# Designing a minibinder against UPF0102 protein GX280_00930

The target is UPF0102 protein GX280_00930, from a Lentisphaerota bacterium.

Target sequence: MSFFSNARKRHLQLGRRGENLACKLLRAQHYDVLCRNFKVKSGEIDIVARKDAMLIFVEVKSRRHTALRRPSANLSLTQKRRIYRASQRYLREIGNPEVAFRFDLIELLLKRFSAVEIKHWEGHFTSRDLKDPKFKSFDYT

Starting binder: NPELEEAIRIVFDKANAVRVAMRNGEEPDKEAIRLIAEVILFIEDVLDDPELDEESRRELERLLETFDDYLEGFERSRQ

Modelled complex:
Amino acid sequence: MSFFSNARKRHLQLGRRGENLACKLLRAQHYDVLCRNFKVKSGEIDIVARKDAMLIFVEVKSRRHTALRRPSANLSLTQKRRIYRASQRYLREIGNPEVAFRFDLIELLLKRFSAVEIKHWEGHFTSRDLKDPKFKSFDYT
Amino acid sequence: NPELEEAIRIVFDKANAVRVAMRNGEEPDKEAIRLIAEVILFIEDVLDDPELDEESRRELERLLETFDDYLEGFERSRQ
Repeated sequence: MSFFSNARKRHLQLGRRGENLACKLLRAQHYDVLCRNFKVKSGEIDIVARKDAMLIFVEVKSRRHTALRRPSANLSLTQKRRIYRASQRYLREIGNPEVAFRFDLIELLLKRFSAVEIKHWEGHFTSRDLKDPKFKSFDYT
Repeated sequence: NPELEEAIRIVFDKANAVRVAMRNGEEPDKEAIRLIAEVILFIEDVLDDPELDEESRRELERLLETFDDYLEGFERSRQ
């Protein structure tokens, strides 16, 4: 298999390498990486980590910036809901412990041959960001 | 490839700056660890270029190993 066979192979390698590097970065910063690629039907989490007594659910975004628009660090509401659902499934599977948890984003941006940037957005969103005011009163009844 | 040669120069300049900061004996903080990871990401991107000559490839692979070792060292030095 040739490393030079297609651009699709290089794209898949960036995503995998980005996730691997995110894990190394987290470990170097004294996070404990507990699980990778936790996937359920309703969602998925790229990395589950722990720092001190807090669980951190991490999404990793790797992308190449091709110059027309600066990439947004935002996750769509749909993406945030999928991460949240997977986190609740993860918590159930470990026995519903009484622990604090947080949702983080790690963004790895490549600007071809000229610049790279890694940003870690601690607490990128919370469960309050997922509530629709229209349904808030019905969700608890 | 002039664009590739420029990228290689930038990688070594960034790596040197990190090495100088580390040699001064300052304790790495979260920002320094992030900068090391950025150098790793950059080296890996340059290594993916099929036009990269073998000598440059070997030099960059050695540099990558050095920076991977930096991150591994910080992981092992937990407080």

Every structure here is computed rather than measured, as is every outcome, which comes from comparing scores of predicted interfaces.

## The second and third helices

The first candidate carries Glu38→Phe in the binder's second helix. Glu38 lies against target Val116, Glu117 and Ile118 and hydrogen-bonds to the Ile118 backbone. Computed binding goes down sharply, and the binder has no reliable placement. A phenyl ring cannot make that hydrogen bond, which may be why.

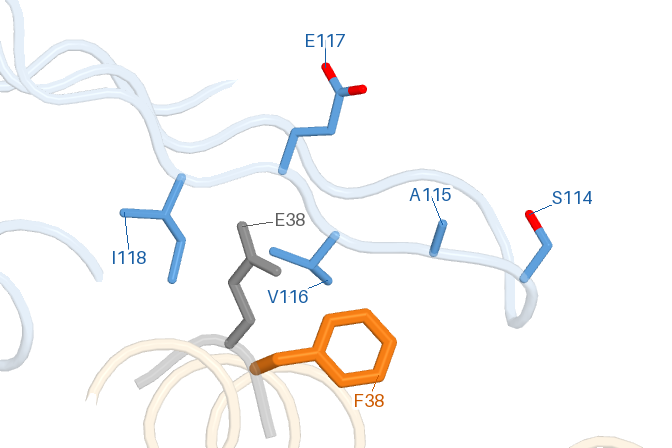
Glu38→Phe, with the old side chain in gray, the new one in orange and target Ser114 through Ile118 in blue. In every panel, a dashed line is a polar contact in that particular model; the text goes by what most predictions agree on, which may be fewer bonds.

Leu71→Phe changes a third-helix residue that rests on target Lys24 and Ala28. This is a far poorer predicted binder, with an uncertain position on the target. The ring is probably too bulky where these helices meet.

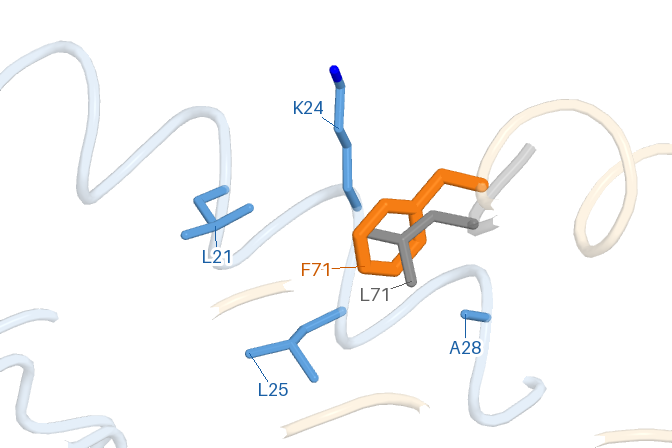
Leu71→Phe beside target Leu21, Lys24, Leu25 and Ala28.

Asp45→Tyr, in the second helix, replaces a residue that forms a salt bridge with target Arg64 and touches Leu110. The mutation is predicted to be helpful and enters the baseline. Tyrosine hydrogen-bonds to Arg64 and packs against both residues, so added contact surface may explain the gain in this setting.

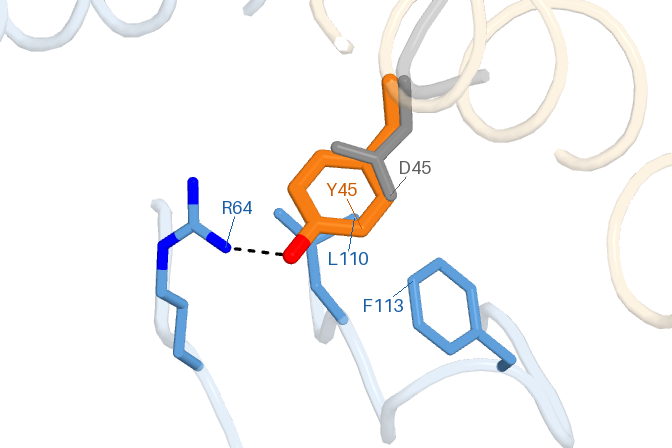
Asp45→Tyr with target Arg64, Leu110 and Phe113.

## Charged side chains across the interface

Glu3→Ala comes paired with Glu44→Lys. Glu3, in the first helix, leans on target Phe113, while Glu44 grazes target Arg17. The candidate is far inferior by the score and cannot be placed with confidence. Lost packing or repulsion between lysine and Arg17 could be responsible.

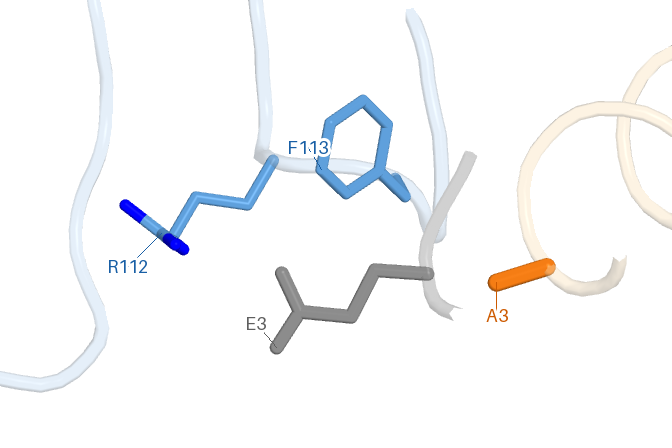
Glu3→Ala, overlaid on the earlier design's pose, near target Arg112 and Phe113.

Next come Arg34→Leu and Asp48→Arg. Arg34 touches target Ile118 and hydrogen-bonds to its backbone, and Asp48 forms a salt bridge with target Arg17. Computed binding falls steeply, leaving no dependable pose. Leucine's side chain cannot hydrogen-bond and arginine would face a like charge, so either may be at fault.

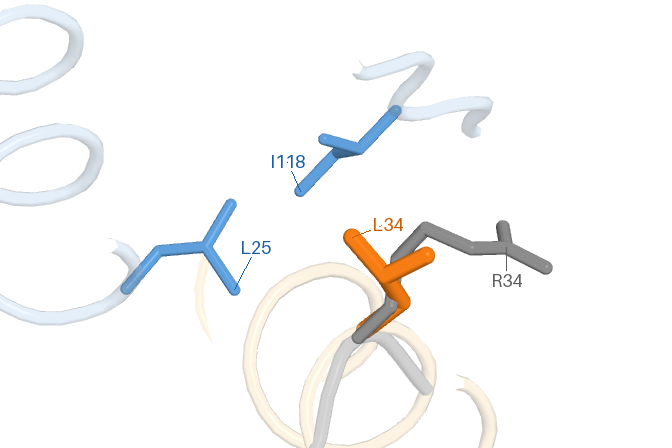
Arg34→Leu beside target Leu25 and Ile118.

Glu38→Arg reverses the charge of the glutamate bonded to the target's Ile118 backbone. It is predicted to be very harmful. Arginine bonds to the target's Val116 backbone instead, and binder Lys30 loses target Gln29 and Glu122. This suggests that the site needs a hydrogen-bond acceptor, whereas arginine is a donor.

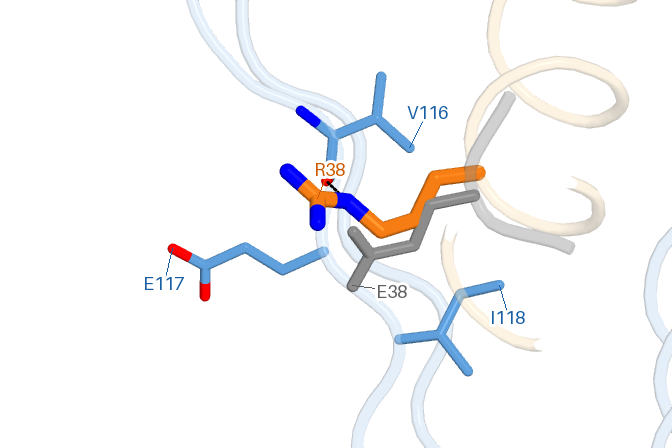
Glu38→Arg against target Val116, Glu117 and Ile118.

Glu3→Tyr and Ile33→Phe alter residues touching target Phe113 and target Ala28 and Gln29, respectively. The result is a much poorer predicted binder with no trustworthy placement. Crowding at position 33 is plausible, though neither mutation is tested alone.

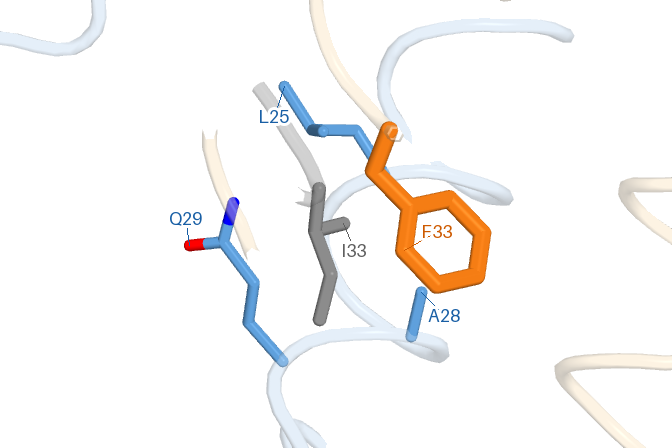
Ile33→Phe near target Leu25, Ala28 and Gln29.

## The binder's tail and the target's strand

Arg78→Pro changes a tail residue that lies against target His30. Computed binding goes up, making this the baseline. Proline only brushes His30, while binder Phe74 gains a backbone hydrogen bond to it and binder Leu41 reaches target Leu14. Other hydrogen bonds disappear, so the contacts offer no clear explanation.

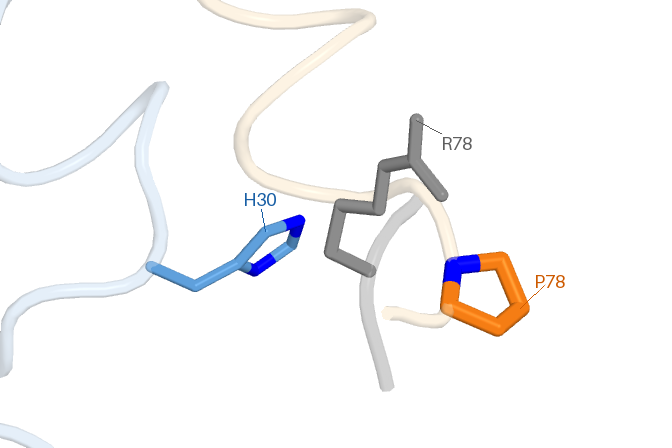
Arg78→Pro beside target His30.

Glu38→Leu puts an aliphatic side chain where glutamate meets target Glu117 and the Ile118 backbone. By the score it is far inferior, and its docking is unresolved. Like phenylalanine and arginine, leucine lacks the acceptor that this strand appears to need.

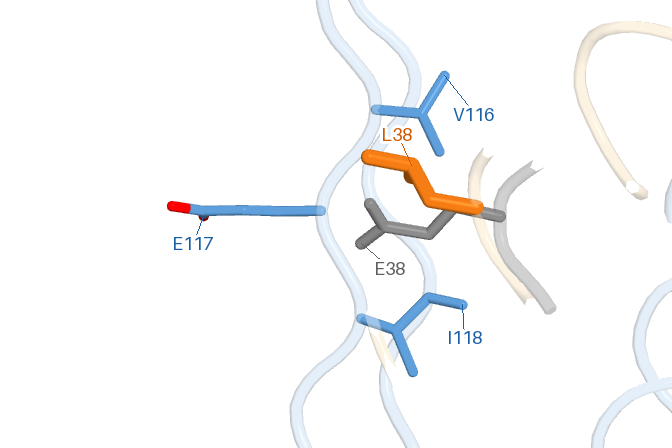
Glu38→Leu with target Val116, Glu117 and Ile118.

Asp29→Arg and Phe42→Gln both fall in the second helix. Asp29 has no consistent partner, and Phe42 covers target Ala115 and Val116. This better predicted binder becomes the baseline. Arg29 hydrogen-bonds to target His30 and the Ala28 backbone, while Gln42 keeps the packing and bonds to the Val116 backbone. The pose also shifts, bringing binder Glu6, Ala7 and Ile10 onto target Phe113. Any of these changes could contribute.

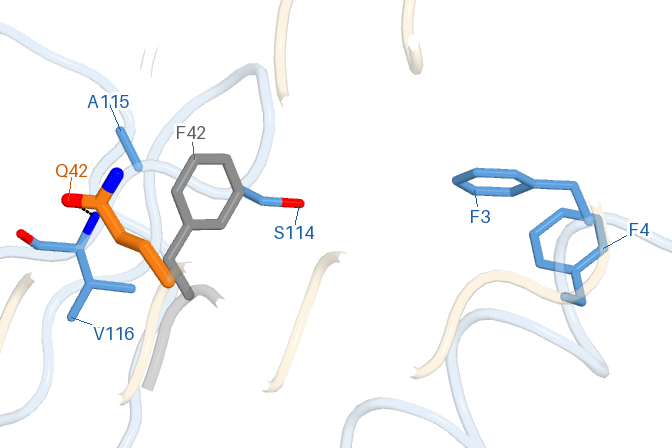
Phe42→Gln with target Phe3, Phe4, Ser114, Ala115 and Val116.

## The hydrophobic center and its rim

One candidate combines Ile10→Asn, Leu41→Phe, Gln42→Ala and Glu75→Ala. Ile10 touches target Phe113, and Leu41 sits among target Arg17, Leu21, Leu108 and Val116. Gln42 bonds to the target's Val116 backbone, and Glu75 rests on target Arg27.

The combination is superior by the score, and all four are carried forward. Phe41 keeps leucine's partners and adds target Leu14 and Gly18, Asn10 hydrogen-bonds to the Phe113 backbone, and both alanines make only glancing contact. Better filling of the hydrophobic center is a likely reason, but no single mutation can take the credit.

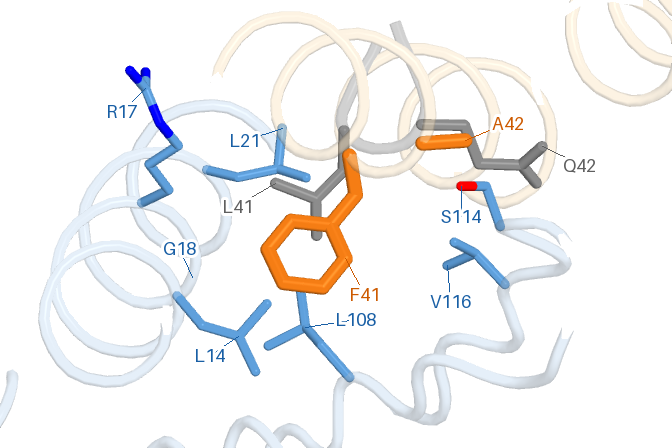
Leu41→Phe and Gln42→Ala among target Leu14, Arg17, Gly18, Leu21, Leu108 and Val116.

Ala7→Ser arrives with Tyr45→His. Ala7 touches target Phe113, and Tyr45 now spans target Arg10, Leu14 and Leu110. Computed binding hardly moves, so the baseline stays. Ser7 adds a hydrogen bond to target Ser114, while His45 retains only Leu110. The gain and losses may offset each other, or simply matter little.

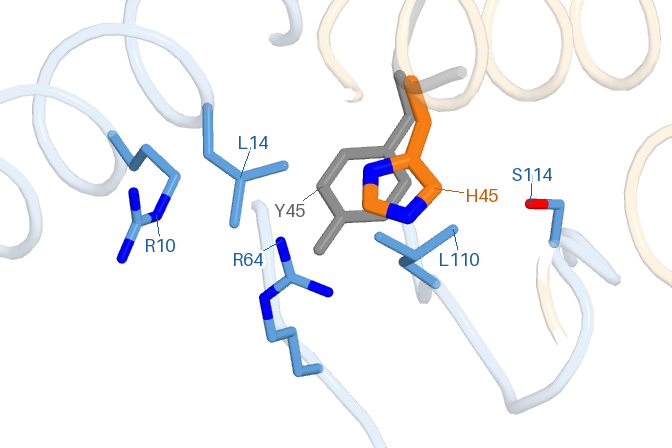
Tyr45→His near target Arg10, Leu14, Arg64 and Leu110.

Tyr45→Ile changes that same tyrosine alone, with its contacts to target Arg10, Leu14 and Leu110. It is predicted to be harmless but is not adopted. Isoleucine touches only Leu110, suggesting that the ring's wider reach is dispensable in this baseline.

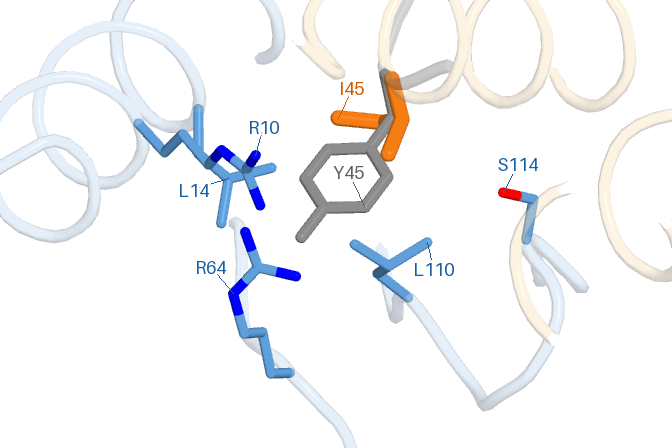
Tyr45→Ile with target Arg10, Leu14, Arg64 and Leu110.

Lys14→Ser shortens a first-helix side chain that hydrogen-bonds to the target's Val116 backbone. The candidate is about level by the score, and the baseline stands. Serine finds no lasting partner, so that bond seems to contribute little.

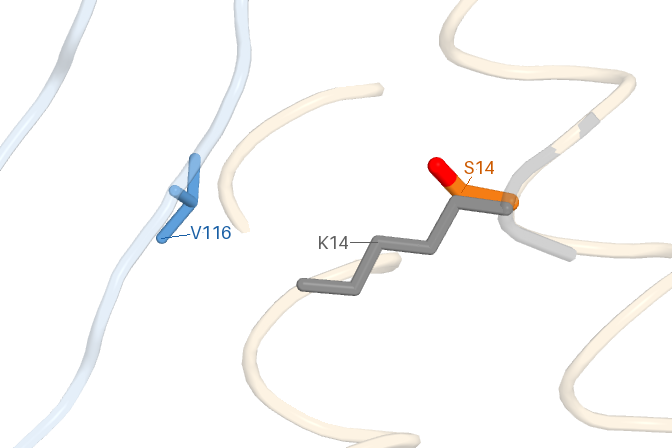
Lys14→Ser beside target Val116.

Tyr45→Asp and Pro78→Asn replace the ring on target Arg10, Leu14 and Leu110 and the proline skimming target His30. Computed binding is essentially unchanged, and neither is kept. Asp45 forms salt bridges with target Arg10 and Arg64, hydrogen-bonds to Ser114 and still touches Leu110, while Asn78 only skims His30. Tyrosine's earlier advantage over aspartate may depend on the surrounding design.

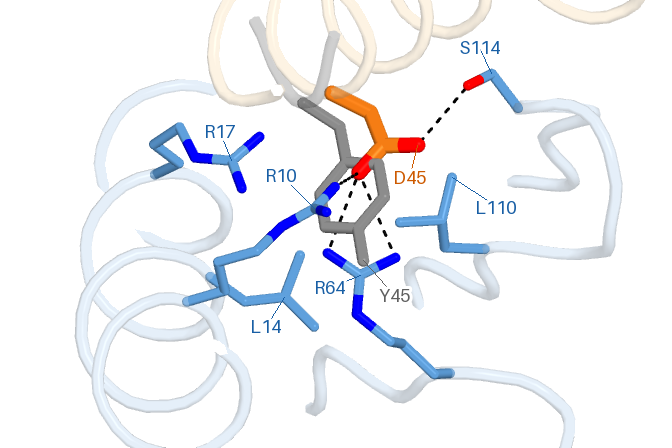
Tyr45→Asp among target Arg10, Arg17, Arg64, Leu110 and Ser114.

## Along the target's helix

The next candidate has Asn10→Leu, Ile33→Trp, Ala42→Leu and Gln79→Leu. On the target, Asn10 bonds to the Phe113 backbone, Ile33 meets Ala28 and Gln29, Ala42 grazes Ser114 and Val116, and Gln79 touches His30. Together the mutations are predicted to be very harmful. Leu42 packs against Val116 and Leu79 keeps His30, but Leu10 loses the backbone bond. Trp33 trades Ala28 for target Leu25, and binder Arg29 loses its hydrogen bonds, perhaps displaced by the large ring.

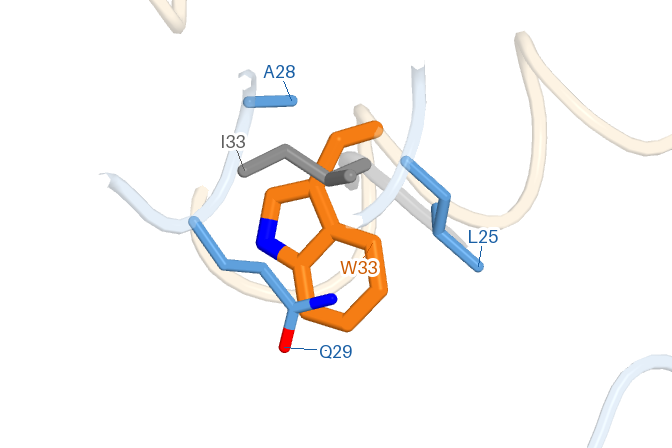
Ile33→Trp against target Leu25, Ala28 and Gln29.

Lys14→Ile, Glu38→Tyr, Phe41→Tyr and Asp49→Asn come together. Lys14 and Glu38 bond to the target backbone at Val116 and Ile118, Phe41 fills the hydrophobic center, and Asp49 pairs with target Arg10. Computed binding drops heavily, and no convincing pose emerges. Earlier candidates suggest that losing Glu38 could suffice, though burying a hydroxyl at position 41 may add to the cost.

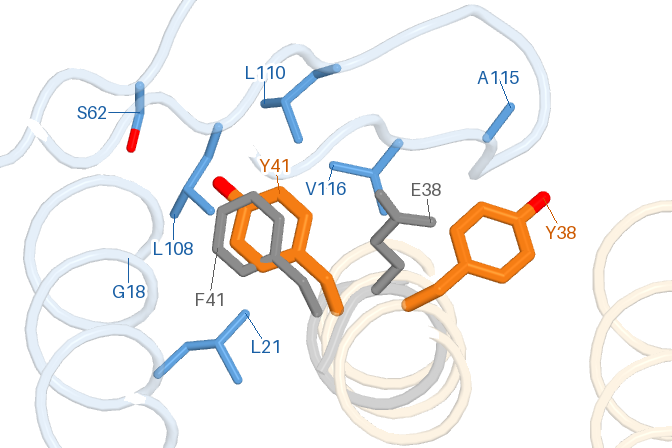
Phe41→Tyr and Glu38→Tyr near target Gly18, Leu21, Ser62, Leu108 and Val116.

Another set joins Ile33→Phe, Phe41→Glu, Asp48→Val and Gln79→His. The old residues contact, respectively, the target's Ala28 and Gln29, its hydrophobic center, its Arg10 and Arg17, and its His30. This is a far poorer predicted binder, without a reliable position. Burying a charge among leucines is a likely penalty, alongside the loss of Asp48's salt bridge.

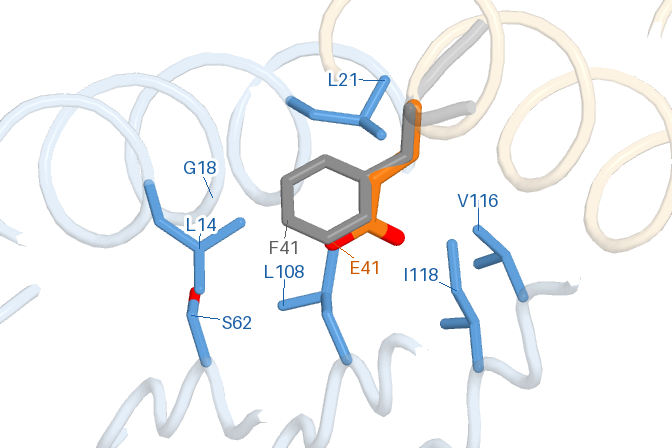
Phe41→Glu, overlaid on the earlier design's pose, among target Leu14, Leu21, Leu108, Val116 and Ile118.

Arg34→Phe replaces a residue that now touches target Ile118 without hydrogen-bonding to it. The candidate is comparable by the score, so the baseline holds. The ring reaches target Leu25, Gln29, Ile118, Lys119 and His120, while binder Lys14 loses its bond to target Val116. The contacts do not explain why this broader packing brings no gain.

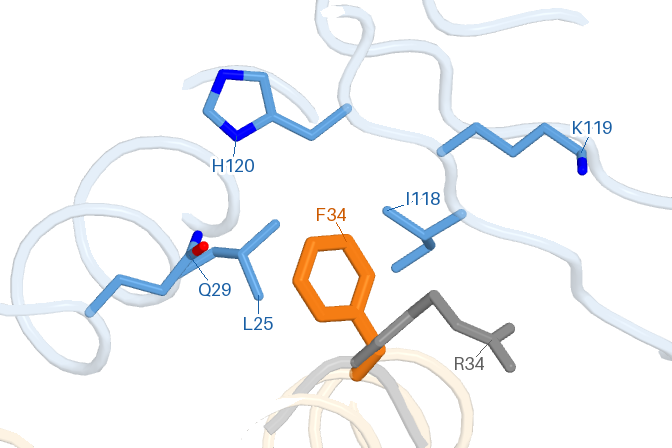
Arg34→Phe with target Leu25, Gln29, Ile118, Lys119 and His120.

## The whole interface

The best design carries Ile10→Asn, Asp29→Arg, Leu41→Phe, Phe42→Ala, Asp45→Tyr, Glu75→Ala and Arg78→Pro. It is a far better predicted binder than the start, with a confidently modelled interface.

Final binder: NPELEEAIRNVFDKANAVRVAMRNGEEPRKEAIRLIAEVIFAIEYVLDDPELDEESRRELERLLETFDDYLEGFARSPQ

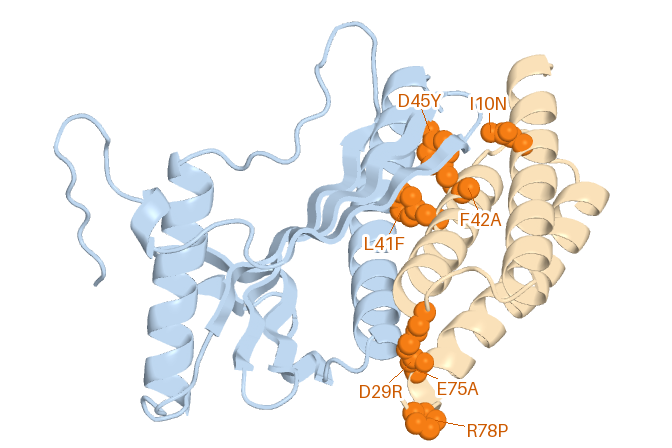
The final complex, with the target in pale blue, the binder in pale orange and side chains that differ from the start as orange spheres.

The predictions favor a binder whose second helix lies between the target's helix and its Val116 to Ile118 strand. The clearest preference is for glutamate at binder position 38, accepting a hydrogen bond from the Ile118 backbone. Position 41 appears to suit a large hydrophobic side chain among target Leu14, Leu21, Leu108 and Val116, although phenylalanine is never tested alone. Near target Ala28, moderate size is favored: leucine at binder position 71 and, less certainly, isoleucine at 33.

Around this center, the best model places binder Asp48 and Asp49 against target Arg17 and Arg10, binder Arg29 beside target His30, and the first helix on target Phe113. Proline is favored over arginine at binder position 78, while positions 14, 34 and 45 tolerate the substitutions tried in the finished design.

The predictions argue most directly against replacing Glu38 or putting phenylalanine at position 71. Evidence from combined mutations also discourages aromatic rings at 33, polar groups at 41 and positive charges facing target Arg17.